The target is a CREG-like beta-barrel domain-containing protein from Zetaproteobacteria.

Target sequence: MSEAWTKDIQLLLSQTKVAFLSTQGTLGPESSMAPFAIFEGKALLHLSQLAKHSKNIQQTPNIGLVVCTPETKGTSPLALPRISFTGRIEKVSPTNLVKAKSCYLAAIPDALLLFDFTDFTLYQLCINEVYWVGGFGSARKVPIETWLELSKTHRS

Starting minibinder: HPDDAEIYRAFEAYMDLISEAMDDGSWSREELRQAYANIESLLVRMSDEDGRRAIEAFLKEIARYLQ

Here is the predicted structure of the unmutated complex.
């Protein structure tokens, strides 16, 4: 049973390229959307300085991030598998940038031209907590050690 | 080397982002100048005429904000 849910997380991450962000704005929490990739247990985000969420994270780098199974007709929205992260976002360090960029572009090839744009920055979410909901009655906090293990075998 | 479809997808994604910033006033002149230059780099590489016209029209819109 616990092995099954770790494989379900890996499946979700292999099939989903979009994350929804929760960032702190001046008038309260704000929601936004961005493509993502997983790199060494971190979520990679490639964000423009023009975007409101980029301005928000510069003020308050503690953010939330959720990845959800796409809705389909006839499926209960209450049963949609999803994984949530909380953590602290930061710029990818120069020593990791080449590898992180490669990993991100393997997952999100459409971002190639955006890496030439001077207002885009590659960020990494350093994850503190992970929560999995696999459907009715299957919610669990994922231990960080378990997350690091399952993310090593994840394919973006 | 990206083809016209890839260039246009990058343009559409960036256009939506710039339009949102222009609508809510969350931009600086320097940020819009950077955006203008980035979109020019896409236009230079685009060969499809309809795609070029769409990109040129948006560049004109940004230029009005910079005047």
């Amino acid at each position: 049973m616990s092995e099954a849910w770790t494989k379900d997380i890996q499946l979700l991450l292999s099939q989903t390229k979009v994350a929804f962000l929760s960032t702190q704005g001046t008038l309260g929490p704000e929601s936004s959307m961005a493509p993502f990739a997983i790199f060494e247990g971190k979520a990679l985000l490639h964000l423009s300085q023009l975007a409101k969420h980029s301005k928000n994270i510069q003020q308050t780098p503690n953010i939330g991030l959720v990845v959800c199974t796409p809705e389909t007709k006839g499926t209960s929205p209450l049963a949609l598998p999803r994984i949530s992260f909380t953590g602290r976002i930061e710029k990818v360090s120069p020593t990791n940038l080449v590898k992180a960029k490669s990993c991100y572009l393997a997952a999100i090839p459409d971002a190639l031209l955006l890496f030439d744009f001077t207002d885009f920055t590659l960020y990494q979410l350093c994850i503190n907590e992970v929560y999995w909901v696999g459907g009715f009655g299957s919610a669990r906090k994922v231990p960080i050690e378990t997350w690091l293990e399952l993310s090593k075998t994840h394919r973006s | 080397h990206p083809d016209d479809a890839e260039i246009y997808r990058a343009f559409e994604a960036y256009m939506d982002l710039i339009s949102e910033a222009m609508d809510d006033g969350s931009w600086s002149r320097e940020e819009l100048r950077q955006a203008y230059a980035n979109i020019e780099s896409l236009l230079v590489r685009m060969s499809d005429e309809d795609g070029r016209r769409a990109i040129e029209a948006f560049l004109k819109e940004i230029a009005r904000y910079l005047q």

All structures and binding effects described here were computed, not measured.

## Variant 1

The starting design, serving as the reference, received P2->T and A35->V. Loop residue P2 had packed on target L113, while A35 in helix 2 only grazed target L50. Predicted binding was greatly reduced. Both new side chains kept those contacts, but binder L17 lost target S48, and binder S26 lost its backbone hydrogen bond to target K55. New contacts with target T118 and D119 suggested a shifted fit, attributable to neither substitution alone.

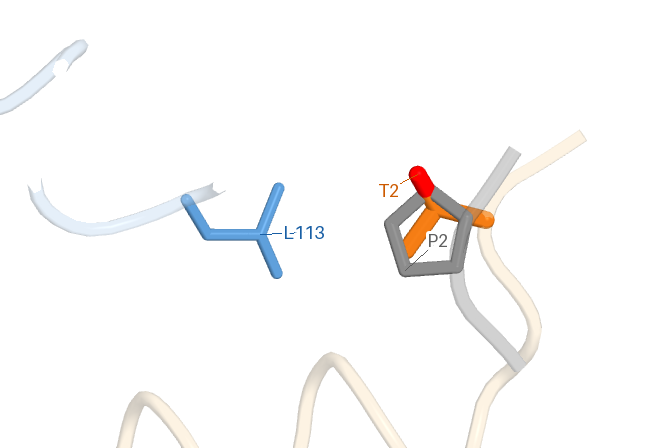
P2->T beside target L113, with the old side chain gray, the new one orange and target residues blue. Throughout, dashed lines are the polar contacts of just the one model drawn; the text goes by what most predictions agree on, which may be fewer bonds.

## Variant 2

P2->Y replaced the same proline, and Q34->E replaced a helix 2 residue that brushed target T118 and D119. Predicted binding was essentially unchanged, and the reference stayed. Y2 added packing on target L112 and a hydrogen bond to D116, and E34 hydrogen-bonded to target T118. Binder R9 stopped packing on target D110, which may have offset these gains.

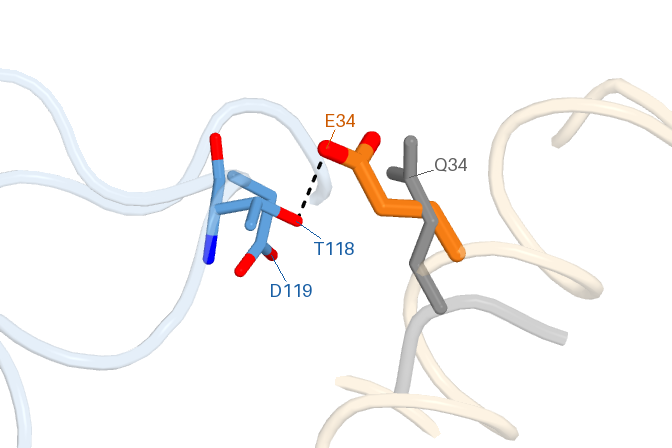
Q34->E with target T118 and D119.

## Variant 3

A10->E and Y14->M altered helix 1. A10 had rested on target L113, and Y14 had packed on target F117, D119 and F120 while hydrogen-bonding to D119. Predicted binding fell sharply, and the binder could not be placed reliably. Methionine lacks tyrosine's ring and hydroxyl, and glutamate puts charge against a leucine, so either could have been responsible.

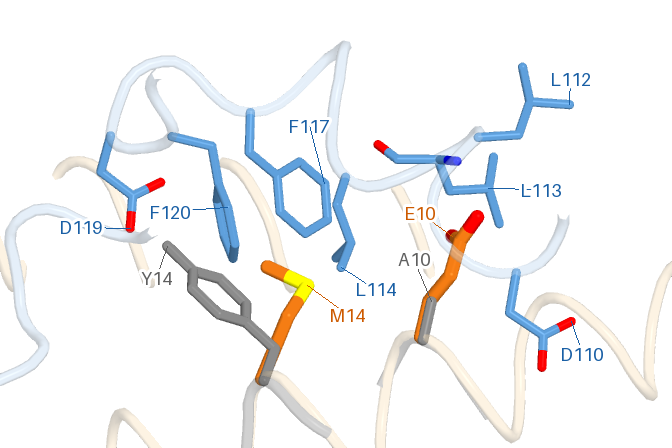
Y14->M and A10->E laid onto the reference pose, near target L113, F117, D119 and F120.

## Variant 4

P2->I, at the contact with target L113, accompanied N38->Y. In helix 2, N38 had packed on target F117 and hydrogen-bonded to D119. The result was a large reduction in predicted binding, with no dependable model of the complex. Tyrosine may have been too long to reproduce asparagine's close polar contact.

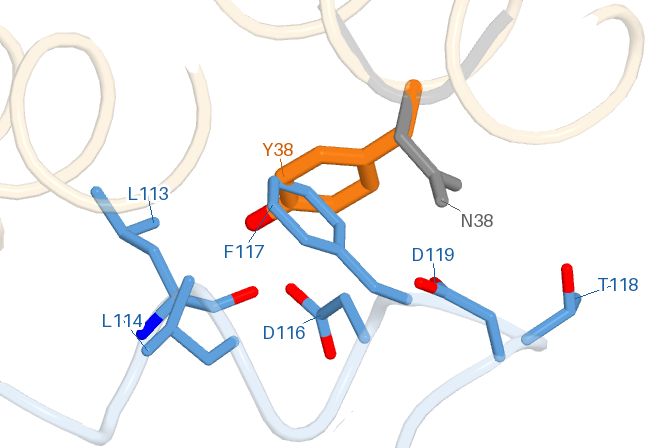
N38->Y laid onto the reference pose, near target F117, T118 and D119.

## Variant 5

This variant combined E6->Q, Y14->L and N38->Y. E6 in helix 1 had only skimmed target L113, whereas Y14 and N38 both engaged target F117 and D119. Predicted binding was much reduced, and the binder's position was uncertain. Replacing both hydrogen-bond partners of target D119 seemed a likelier cause than the peripheral glutamine.

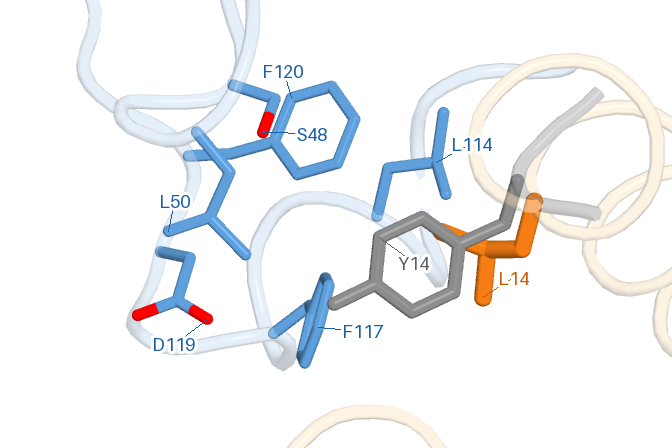
Y14->L with target F117, D119 and F120.

## Variant 6

I7->V shortened a helix 1 side chain lying on target L113, and Y14->W enlarged the ring against target F117, D119 and F120. Predicted binding dropped steeply, with no trustworthy placement. Tryptophan is aromatic, but its bulk and differently placed donor may have fitted poorly where the tyrosine hydroxyl had met the aspartate.

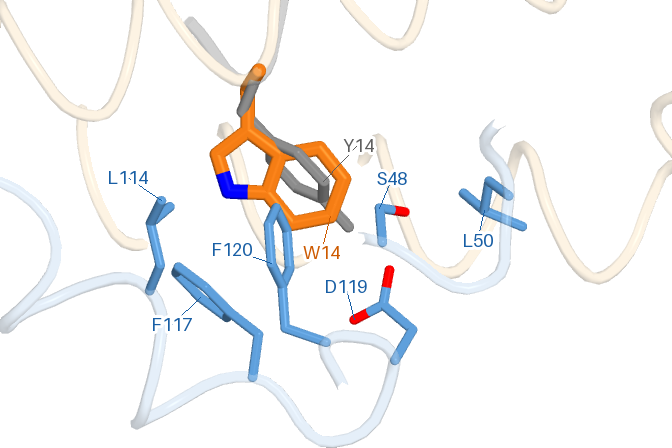
Y14->W with target F117, D119 and F120.

## Variant 7

The substitutions were L17->Q, S26->W and N38->A. L17 in helix 1 had packed on target S48 and L50, the backbone of loop residue S26 had bonded to target K55, and N38 had engaged target F117 and D119. Predicted binding was heavily reduced. Q17 hydrogen-bonded to the target backbone at H46 and S48 and packed on F120, while W26 kept the backbone bond and reached target K52. A38 retained only target F117. The new contacts apparently could not replace leucine's nonpolar packing and asparagine's hydrogen bond.

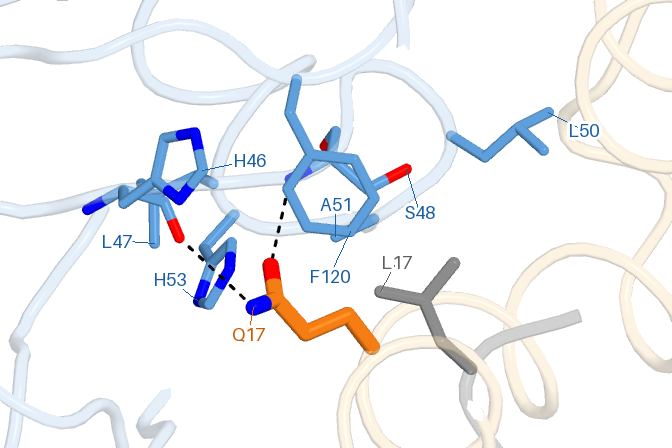
L17->Q with target H46, S48, L50 and F120.

## Variant 8

L17->A, E31->D and Q34->S each shortened a side chain. L17 had lain against target S48 and L50, and Q34 had lightly touched target T118 and D119. E31 in helix 2 had packed on target L50 and formed a salt bridge with K55. Predicted binding was reduced. A17 reached only target A51, and D31 lost the bridge and most of its packing. Weaker coverage of target L50 probably contributed, despite new hydrogen bonds from S34 to target T118 and from S26 to target K55.

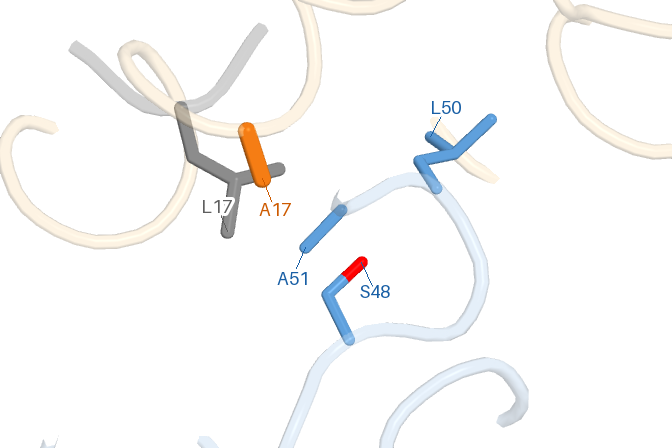
L17->A with target S48, L50 and A51.

## Variant 9

I18->A and R45->Y changed marginal contacts: I18 in helix 1 had grazed target L50, and R45 in helix 2 had grazed target L113 and D116. A large reduction in predicted binding followed. Neither replacement held a steady contact, and binder L17 lost target S48. These small changes did not explain the size of the effect.

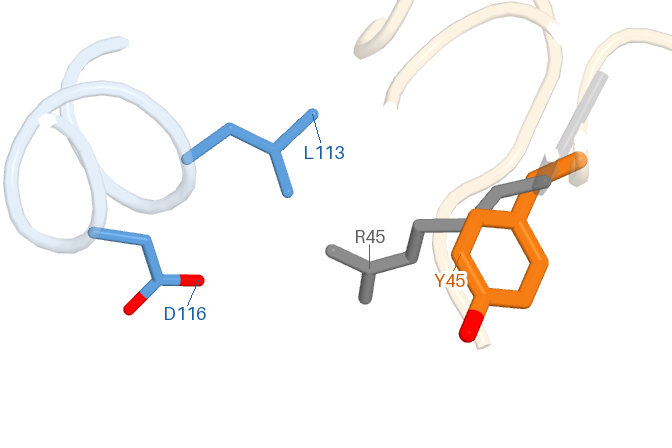
R45->Y with target L113 and D116.

## Variant 10

E31->D shortened the acid that met target L50 and K55, and R45->H replaced the arginine near target L113 and D116. This pair reduced predicted binding. D31 still packed on target L50 but again formed no salt bridge, and H45 made no lasting contact. Aspartate was probably too short to reach the lysine from this position.

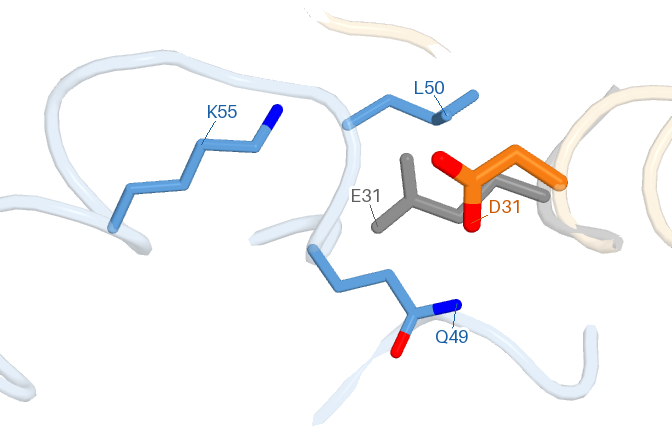
E31->D with target Q49, L50 and K55.

## Variant 11

L17->Q changed the residue on target S48 and L50, and N38->M the one on target F117 and D119. Predicted binding was far lower, and no reliable arrangement emerged. As in variant 7, a nonpolar contact had turned polar while a hydrogen-bond donor was removed, so the two effects could not be separated.

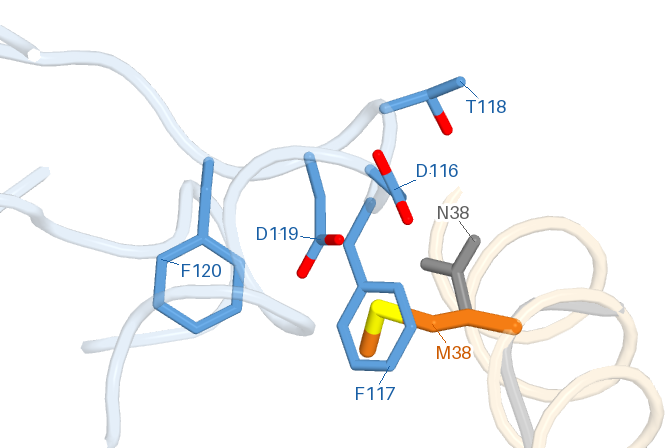
N38->M laid onto the reference pose, near target F117, T118 and D119.

## Variant 12

L17->W, S26->A and L42->F came together. L17 had contacted target S48 and L50, S26 had bonded to target K55, and L42 in helix 2 had packed on target L113 and F117. Predicted binding was strongly reduced. W17 moved onto target P35, L114 and F120, A26 lost the backbone bond, and F42 kept leucine's partners. Binder Y14 stopped packing on target F117 and D119, suggesting that the added bulk had displaced it.

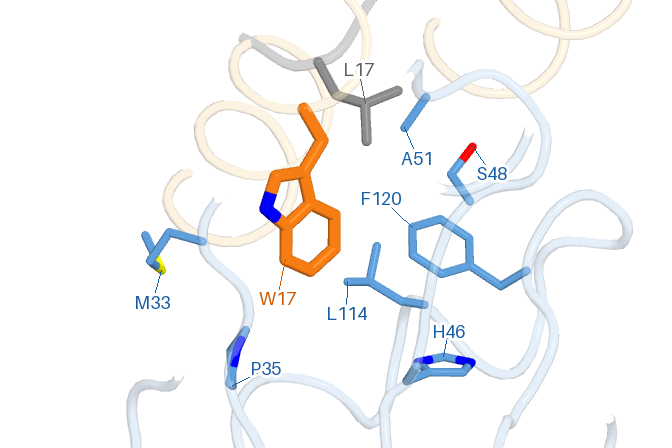
L17->W with target P35, S48, L114 and F120.

## Variant 13

A10->E replaced the alanine on target L113. It came with A35->V and R45->S, at residues that had lightly touched target L50 and target L113 and D116, respectively. Predicted binding suffered a large reduction, leaving the binding mode unresolved. As in variant 3, glutamate may have been repelled by nearby target D110, although A35->V had also appeared in an earlier large loss.

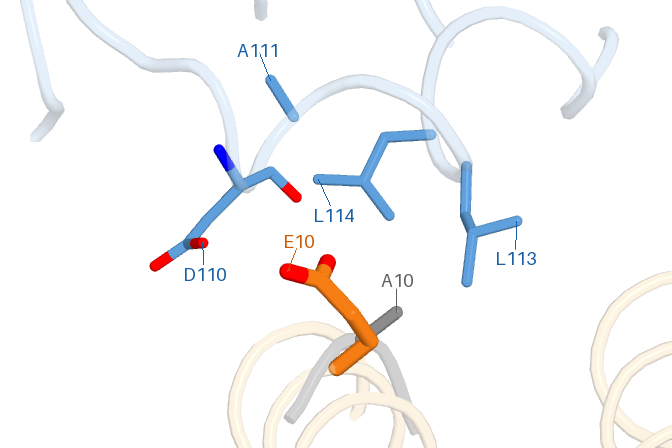
A10->E with target D110, A111, L113 and L114.

## Variant 14

S26->D changed the loop residue whose backbone bonded to target K55, and N38->H changed the asparagine on target F117 and D119. Predicted binding was improved, and this variant became the reference. D26 kept the backbone bond and added packing and a salt bridge with the lysine. H38 preserved asparagine's contacts, packed on target T118 and hydrogen-bonded to its side chain and backbone. A compact polar ring seemed to suit this loop better than tyrosine, methionine or alanine, though the gain belonged to the pair.

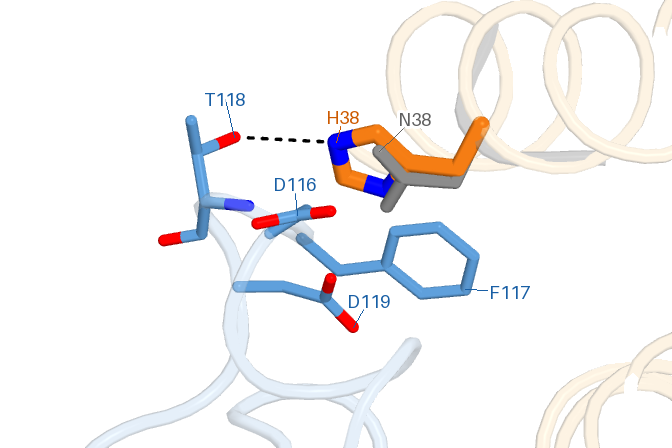
N38->H with target D116, F117, T118 and D119.

## Variant 15

The new reference received I7->V, L17->I and I18->V. In that model, I7 packed on target L113, L17 packed on target A51, and I18 brushed target L50. Predicted binding improved again, and this variant became the reference. Both valines kept the earlier contacts, I17 covered target S48, L50 and A51, and binder A21 settled onto target L50. The beta-branched side chains may together have seated helix 1 more snugly. The tolerance of V7 here also pointed to Y14->W as the likelier problem in variant 6.

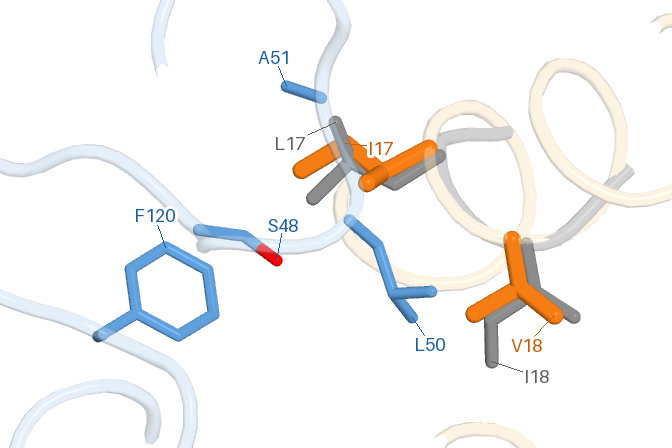
L17->I and I18->V with target S48, L50, A51 and F120.

## Variant 16

H1->G and D3->T changed N-terminal residues with no steady target contact, and R45->L replaced an arginine that now packed on target L113. Predicted binding was about the same, so the reference was kept. G1 and T3 stayed clear of the target, and L45 only grazed L113, suggesting that these positions contributed little in this setting.

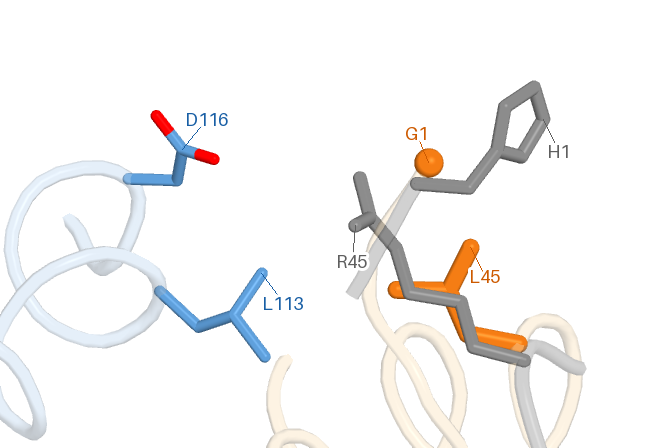
R45->L and H1->G, with target L113 and D116.

## What the predictions favor

The best design was variant 15, carrying I7->V, L17->I, I18->V, S26->D and N38->H. Its predicted binding was greatly improved over the start, and its interface was modelled with confidence.

Final sequence: HPDDAEVYRAFEAYMDIVSEAMDDGDWSREELRQAYAHIESLLVRMSDEDGRRAIEAFLKEIARYLQ

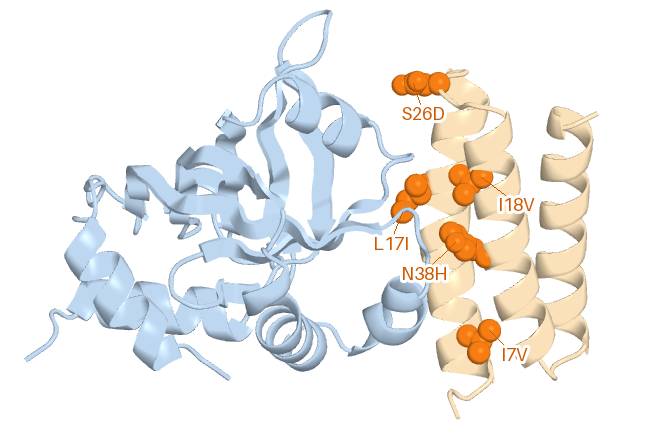
The final complex, with the target pale blue, the binder pale orange and side chains that differ from the start as orange spheres.

The predictions favored nonpolar cover for target L113 and F117, supplied by binder P2, V7, A10 and L42, with R9 forming a salt bridge to target D110. The target loop from F117 to D119 suited rings that also hydrogen-bond: tyrosine at binder position 14 and histidine at 38. Around target S48, L50 and A51, they favored a medium-sized aliphatic residue at binder position 17, supported by A21 and E31. Target K55 suited an acid within reach, a role that D26 filled in the final model, where E31 no longer formed its bridge.

Substitutions to avoid, on these predictions, were any tested replacement of Y14, glutamate at 10, glutamine, alanine or tryptophan at 17, aspartate at 31, valine at 35, and tyrosine, methionine or alanine at 38. Each was tested only in combination, so these remain inferences. Extra contacts alone did not ensure better predicted binding, and the gains came when the central packing and hydrogen bonds were preserved and extended.